Q: The target is the NIPSNAP family containing protein from Desulfosarcina ovata.

Target sequence: MITCYLRYVIDPYKIDQFEEYAKMWIPLVNKFEGTHHGYWLPYEGANNIAIALFSFPSLKAYEEYRMKIAQDEDCQKAFKFKEETRCIKSIERSFMKPLLE

Starting binder: GEEEELEKQITVLAFQLEQAEDMLEFLVARYDHLERRLEEAGGNGKKRKEIEEELEYVREMYEKYQRMYREVERRYREKERELRRIKKR

Predicted starting complex, target first:
Amino acid sequence: MITCYLRYVIDPYKIDQFEEYAKMWIPLVNKFEGTHHGYWLPYEGANNIAIALFSFPSLKAYEEYRMKIAQDEDCQKAFKFKEETRCIKSIERSFMKPLLE
Amino acid sequence: GEEEELEKQITVLAFQLEQAEDMLEFLVARYDHLERRLEEAGGNGKKRKEIEEELEYVREMYEKYQRMYREVERRYREKERELRRIKKR
Repeated sequence: MITCYLRYVIDPYKIDQFEEYAKMWIPLVNKFEGTHHGYWLPYEGANNIAIALFSFPSLKAYEEYRMKIAQDEDCQKAFKFKEETRCIKSIERSFMKPLLE
Repeated sequence: GEEEELEKQITVLAFQLEQAEDMLEFLVARYDHLERRLEEAGGNGKKRKEIEEELEYVREMYEKYQRMYREVERRYREKERELRRIKKR
């Protein structure tokens, strides 16, 4: 099992748009054999950082996910929404091993 | 219309390029990490062979996604040129 960690630098004037974008992706990751663990949004402190975590059984499953989402209409709509709103300034991506005991 | 359909097609291709780019970045990072692990393995022949097999797989996947990227990029440029022609009419 691998976990993808995403750190978003968000436009602080567009947090609502980021929330809408995030809501699109939770079911989409799950649709393609991923497990979306959720988003953590700004609350107190920094006003422009969000985190997401989602997991796949293997790197092969992650590869298949990337290929499948590229062809999926709902994923394409989420991408269009991201591009039109420009709510995300940058994304940092890391792959991690879960330690669950 | 024709312009709207082309703009939709261009957006789909841009998304596909983003997916290929993200995968290529992942594979480069994976390759670099595996090379360091190979150096760390020293004379451990079993560990070295396992890492070398992973490096070969990563290299094969990198070539696959690089070919996909170039084909999608070619199609993207074709659609962009077509859209520009229509907008000039």

A: All structures here, and all verdicts on whether a change helps, harms or preserves binding, are computed rather than measured.

Q: The first binder mutant carries D22E, Y57F and Y65A. Binder D22 forms salt bridges with target R66 and R93, while the tyrosines hydrogen-bond to target E63. What happens?

A: Predicted affinity falls, so the starting design stays. Binder E22 keeps the salt bridges, but F57 only rests against target K60 and E63, and binder A65 makes no lasting contact. Losing the hydroxyls that serve the target's carboxylate is a plausible cause.

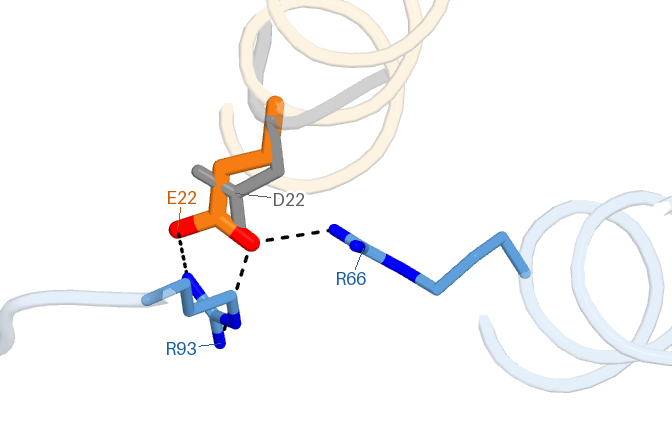
Binder D22E beside target R66 and R93, with the old side chain gray, the new one orange and target residues blue. In every panel, a dashed line is a polar contact in that particular model; a bond that most other predictions lack is treated as absent in the text.

Q: What about A14G, F15R, Q16K and F26V? Binder A14, F15 and Q16 cover a patch including target A70, Q71 and F79, while binder F26 lies against target L59 and F95.

A: The modelled interface deteriorates sharply, and the mutant is dropped. No reliable bound arrangement emerges. Putting a charge into a largely nonpolar patch may be costly, and glycine can loosen a helix.

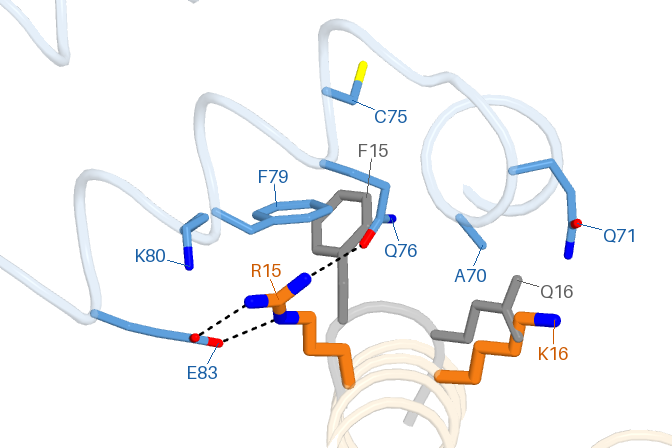
Binder F15R and Q16K near target A70, Q71, Q76 and F79.

Q: Binder Q16 hydrogen-bonds to target Q71, and binder K64 pairs with target E63. How do Q16R and K64W fare?

A: They make a poorer predicted binder, so neither is kept. Binder R16 merely grazes target A70 and Q71. Binder W64 reaches target M67, but binder Y65 loses its hydrogen bond to target E63. The added bulk apparently fails to repay the lost polar contacts.

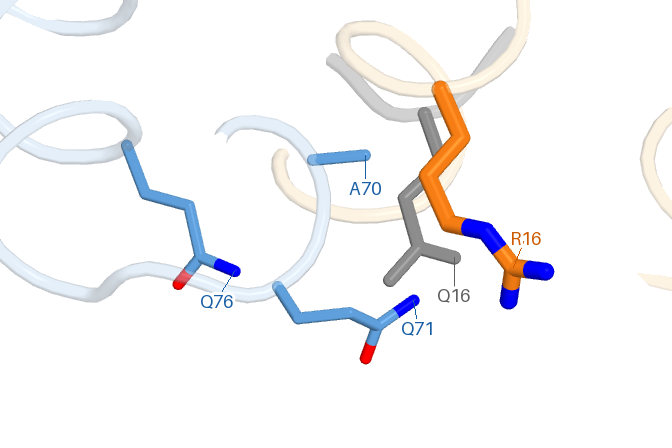
Binder Q16R with target A70, Q71 and Q76.

Q: And F15Y, R30A and Y65A? Binder F15 nestles among target I69, A70, C75, Q76 and F79. Binder R30 brushes target L59, and binder Y65 meets target E63 and M67.

A: The modelled interaction gets weaker, and the start remains the best design so far. Binder Y15 keeps its neighbours and hydrogen-bonds to the backbone of target I69, but neither alanine holds a contact. Both mutants containing Y65A lose ground, suggesting that this position needs a larger side chain.

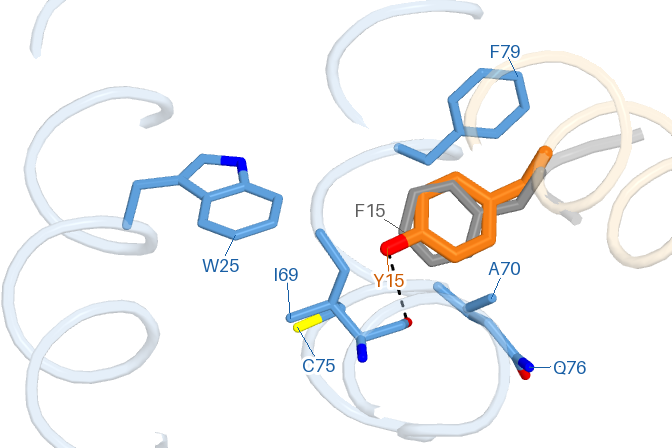
Binder F15Y among target I69, A70, C75 and F79.

Q: What if D22E comes with H33N? Binder D22 pairs with target R66 and R93, while binder H33 has no stable partner.

A: Predicted affinity is essentially unchanged, and the start is retained. Glutamate preserves the salt bridges, so either acid seems acceptable. That points to the tyrosine substitutions as the first mutant's likely problem.

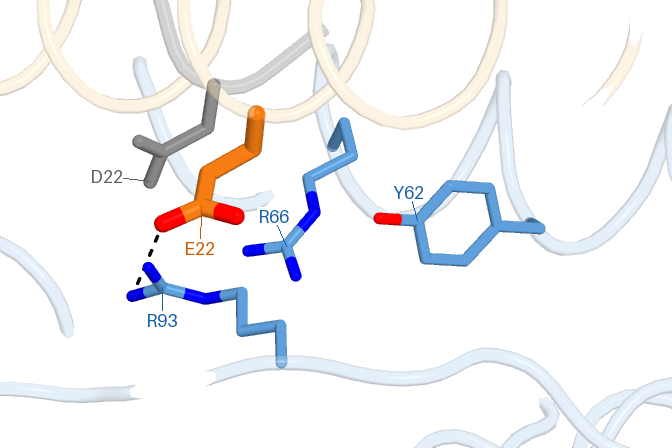
Binder D22E with target Y62, R66 and R93.

Q: Next come F26Y and Y65W. On the binder's first helix, F26 touches target L59 and F95; on its second, Y65 contacts target E63 and M67. What follows?

A: The modelled interface improves greatly, making this the best design so far. Binder Y26 lies against target Y62 and F95 and hydrogen-bonds to target E63. Binder W65 gives up that glutamate and spreads over target R66, M67 and A70. One ring may take over the polar role while the other buries more surface, though their contributions cannot be separated.

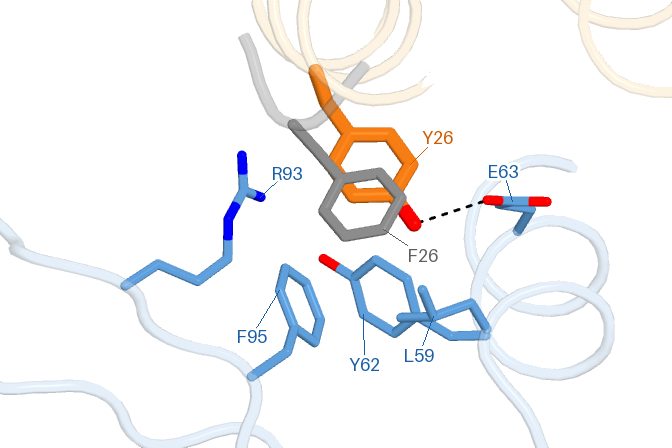
Binder F26Y near target L59, Y62, E63 and F95.

Q: On that background, what do K8N, V12A and Y57H do? Binder K8 has no regular contact, V12 touches target Q76, and binder Y57 now leans on target K60.

A: Predicted affinity rises, and all three are carried forward. Binder H57 stays against target K60 and adds a hydrogen bond to target E63. Binder A12 still meets target Q76, and binder N8 skims target K80. The new hydrogen bond could explain the gain, but it is not tested alone.

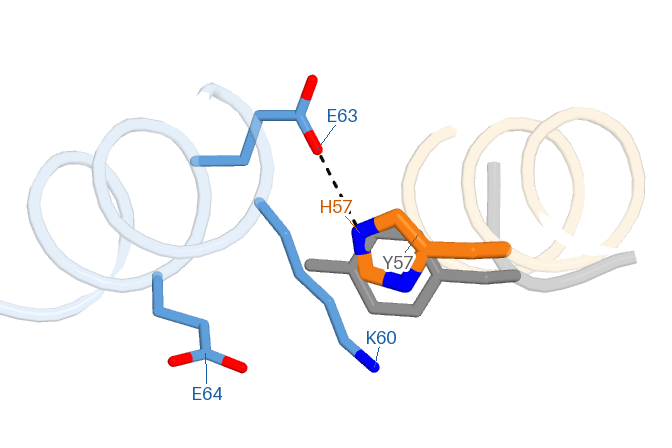
Binder Y57H with target K60, E63 and E64.

Q: Consider A14P, F15N, Q16S and R30Y. Binder A14 and F15 touch target F79, binder Q16 bonds to the backbone of target A70, and binder R30 now pairs with target E63. What is the result?

A: This is a far poorer predicted binder and is set aside. It cannot be placed on the target with confidence. Proline may distort the contact helix just where asparagine removes a large nonpolar surface.

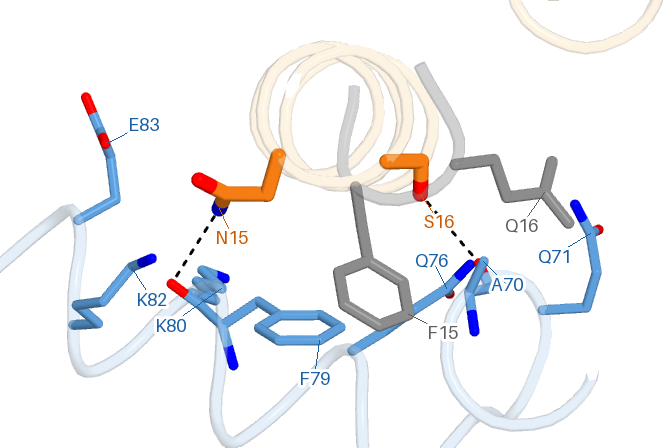
Binder F15N and Q16S near target A70, Q71, Q76 and F79.

Q: How about E7K and W65F? Binder E7 makes no consistent contact, and W65 covers target R66, M67 and A70.

A: The modelled interaction holds about level, so the best design so far stands. Binder F65 retains target R66 and M67, while binder M68 picks up target A70. A smaller aromatic ring appears sufficient here.

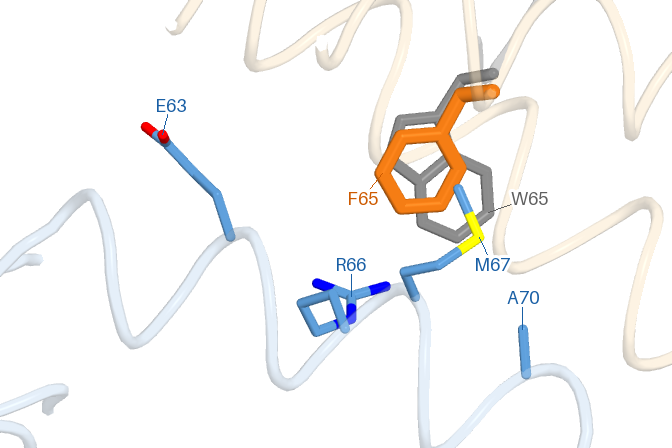
Binder W65F beside target R66, M67 and A70.

Q: What of F15N, D22W and K64M? Binder F15 occupies the patch around target F79, binder D22 bridges target R66 and R93, and binder K64 just reaches target M67.

A: Predicted affinity falls steeply, and none is adopted. Binder N15 touches target E83 instead of the patch. Binder W22 lies on target R66, R93 and F95 without pairing charges, and binder M64 meets target M67. The new packing probably cannot replace the lost ring and salt bridges.

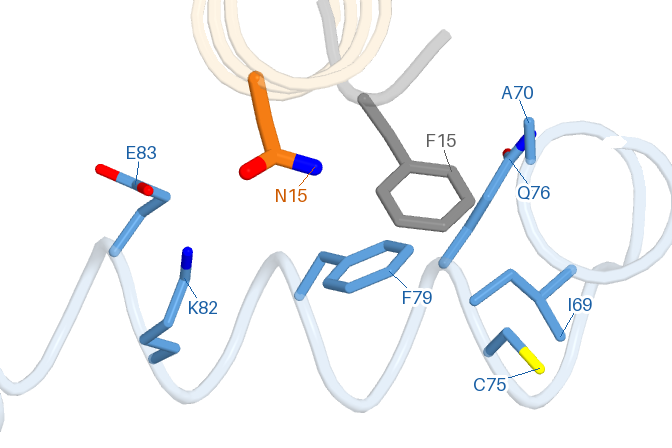
Binder F15N with target I69, C75, F79 and E83.

Q: Now take T11Y, A14M, V28P and W65F. Binder T11 touches target K80, binder A14 target F79, and binder W65 target R66, M67 and A70. Binder V28 has no steady partner. How does it compare?

A: The modelled interaction gets stronger, and this becomes the best design so far. Binder Y11 spans target K80 and E83, binder M14 rests on target F79, and binder F65 keeps target R66 and M67. Since W65F looked neutral earlier, fuller packing along the first helix may be responsible. Binder P28 makes no stable contact, and nothing shows that this usually helix-breaking residue helps.

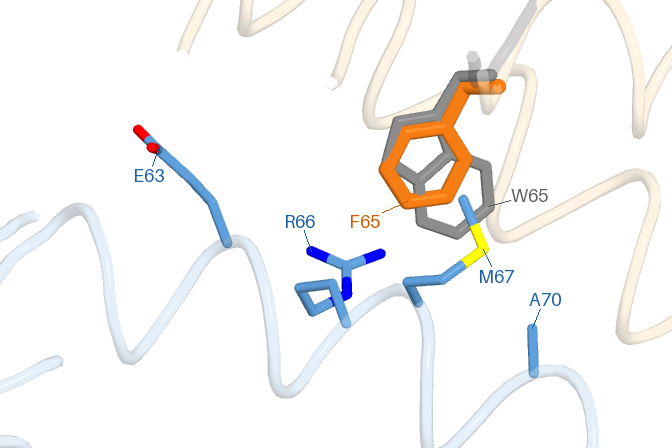
Binder W65F with target E63, R66, M67 and A70.

Q: What happens with Y11F, M14I, R30W and F65W? Binder Y11, M14 and F65 sit as just described, while R30 lies on target L59 and forms a salt bridge with target E63.

A: The modelled interface deteriorates, so these are discarded. Binder F11 and I14 keep the same partners, and W65 hydrogen-bonds to target E63. However, binder W30 loses the salt bridge, and Y26 switches from target E63 to target R93. Disturbing the network around that glutamate may be the cost.

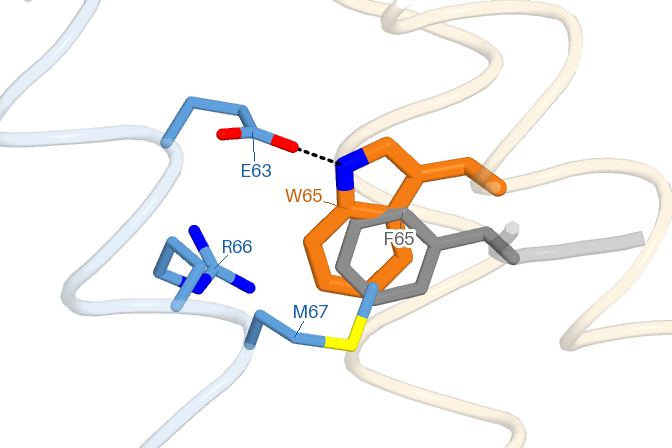
Binder F65W near target E63, R66 and M67.

Q: And D22S, M23R and M68Q? Binder D22 pairs with target R66 and R93, binder M23 lies against target E63 and R66, and binder M68 covers target M67 and A70.

A: Predicted affinity falls a long way, and the best design so far stays. Binder S22 offers only a hydrogen bond to target R93, and binder Q68 disengages. Binder R23 gains a salt bridge to target E63, seemingly too little to offset the lost acid and methionine packing.

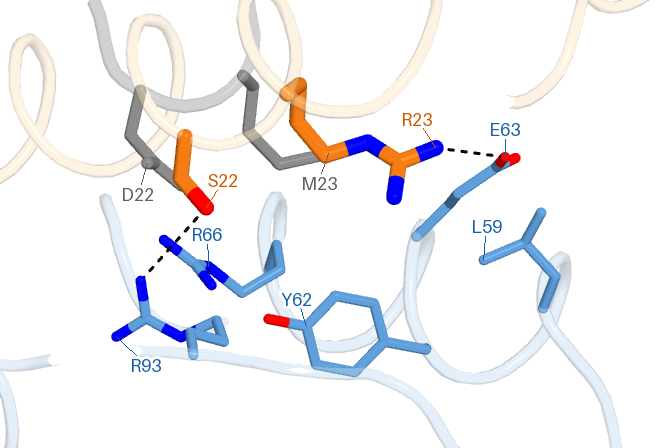
Binder M23R and D22S with target E63, R66 and R93.

Q: What do N8E, H57L and M68I bring? Binder N8 now hydrogen-bonds to target K80, binder H57 engages target K60, E63 and E64, and binder M68 touches target M67 and A70.

A: The modelled interaction gets much weaker, and the mutant is not kept. Binder E8 forms a salt bridge with target K80, but binder L57 hardly reaches target K60, and binder I68 loses contact. The second helix's loosened hold probably outweighs the new charge pair.

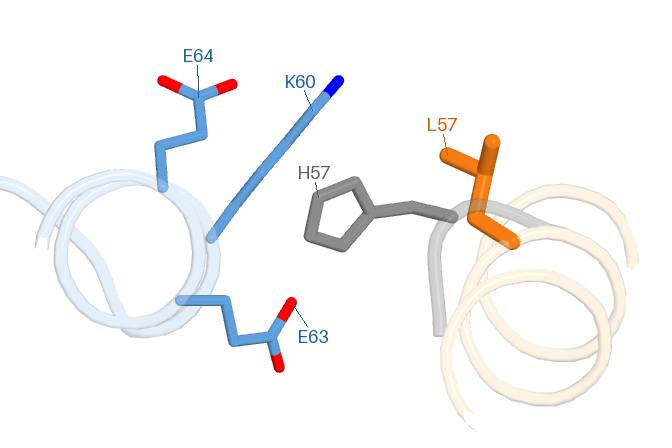
Binder H57L beside target K60, E63 and E64.

Q: How do F15I, D22G and R30F fare? Binder F15 now touches target W25 as well as its earlier patch. Binder D22 pairs with target R66 and R93, and binder R30 with target E63.

A: They yield a much poorer predicted binder, which is left behind. There is no trustworthy complex to inspect, but removing the aromatic ring together with the charged partners plausibly undermines much of the first helix's interface.

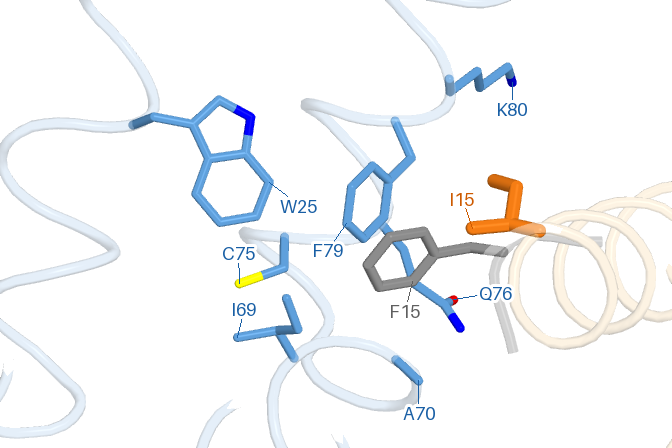
Binder F15I among target W25, I69, C75 and F79.

Q: What about M14A, Q16M and Q19E? Binder M14 touches target F79, while binder Q16 and Q19 hydrogen-bond to target Q71 and R66, respectively.

A: Predicted affinity stays about the same, so nothing is replaced. Binder A14 still meets target F79, binder M16 makes only glancing contact, and binder E19 forms a salt bridge with target R66. Gains and losses may cancel.

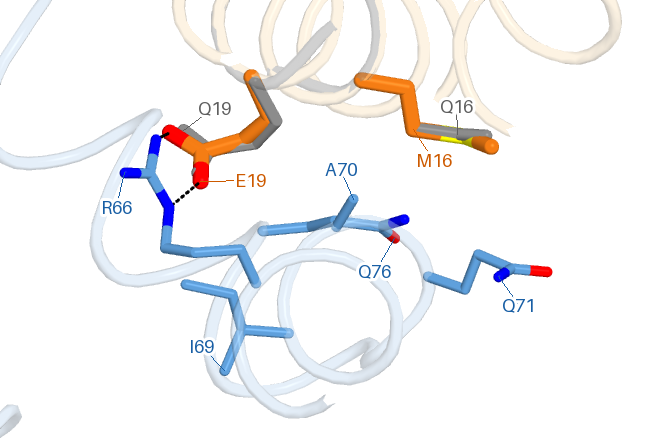
Binder Q19E and Q16M near target R66, A70 and Q71.

Q: Which design is best overall?

A: The one carrying K8N, T11Y, V12A, A14M, F26Y, V28P, Y57H and Y65F. It is a far better predicted binder than the start, with a confidently modelled interface.

Its sequence: GEEEELENQIYALMFQLEQAEDMLEYLPARYDHLERRLEEAGGNGKKRKEIEEELEHVREMYEKFQRMYREVERRYREKERELRRIKKR

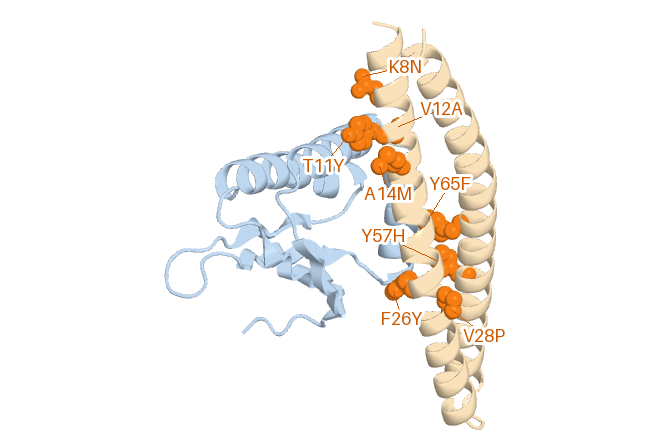
The final complex, with the target pale blue, the binder pale orange and side chains that differ from the start as orange spheres.

Q: What does this target want from a binder?

A: The predictions favor an aromatic ring at binder position 15, phenylalanine in the best design, for the patch around target I69, C75 and F79. They also favor an acid at binder position 22, facing target R66 and R93. Target E63 suits a cluster of hydrogen-bond donors and positive charge, supplied by binder Y26, H57 and R30.

Around these, the favored packing comes from phenylalanine or tryptophan at binder position 65 and methionines at 23 and 68, covering target E63, R66, M67 and A70. Binder Y11 may usefully extend the interface to target E83.

Because substitutions come in groups, the cautions are inferences. The predictions argue against nonaromatic residues at binder position 15, losing the charge at 22, alanine at 65, and side chains at 57 and 68 that no longer reach the target.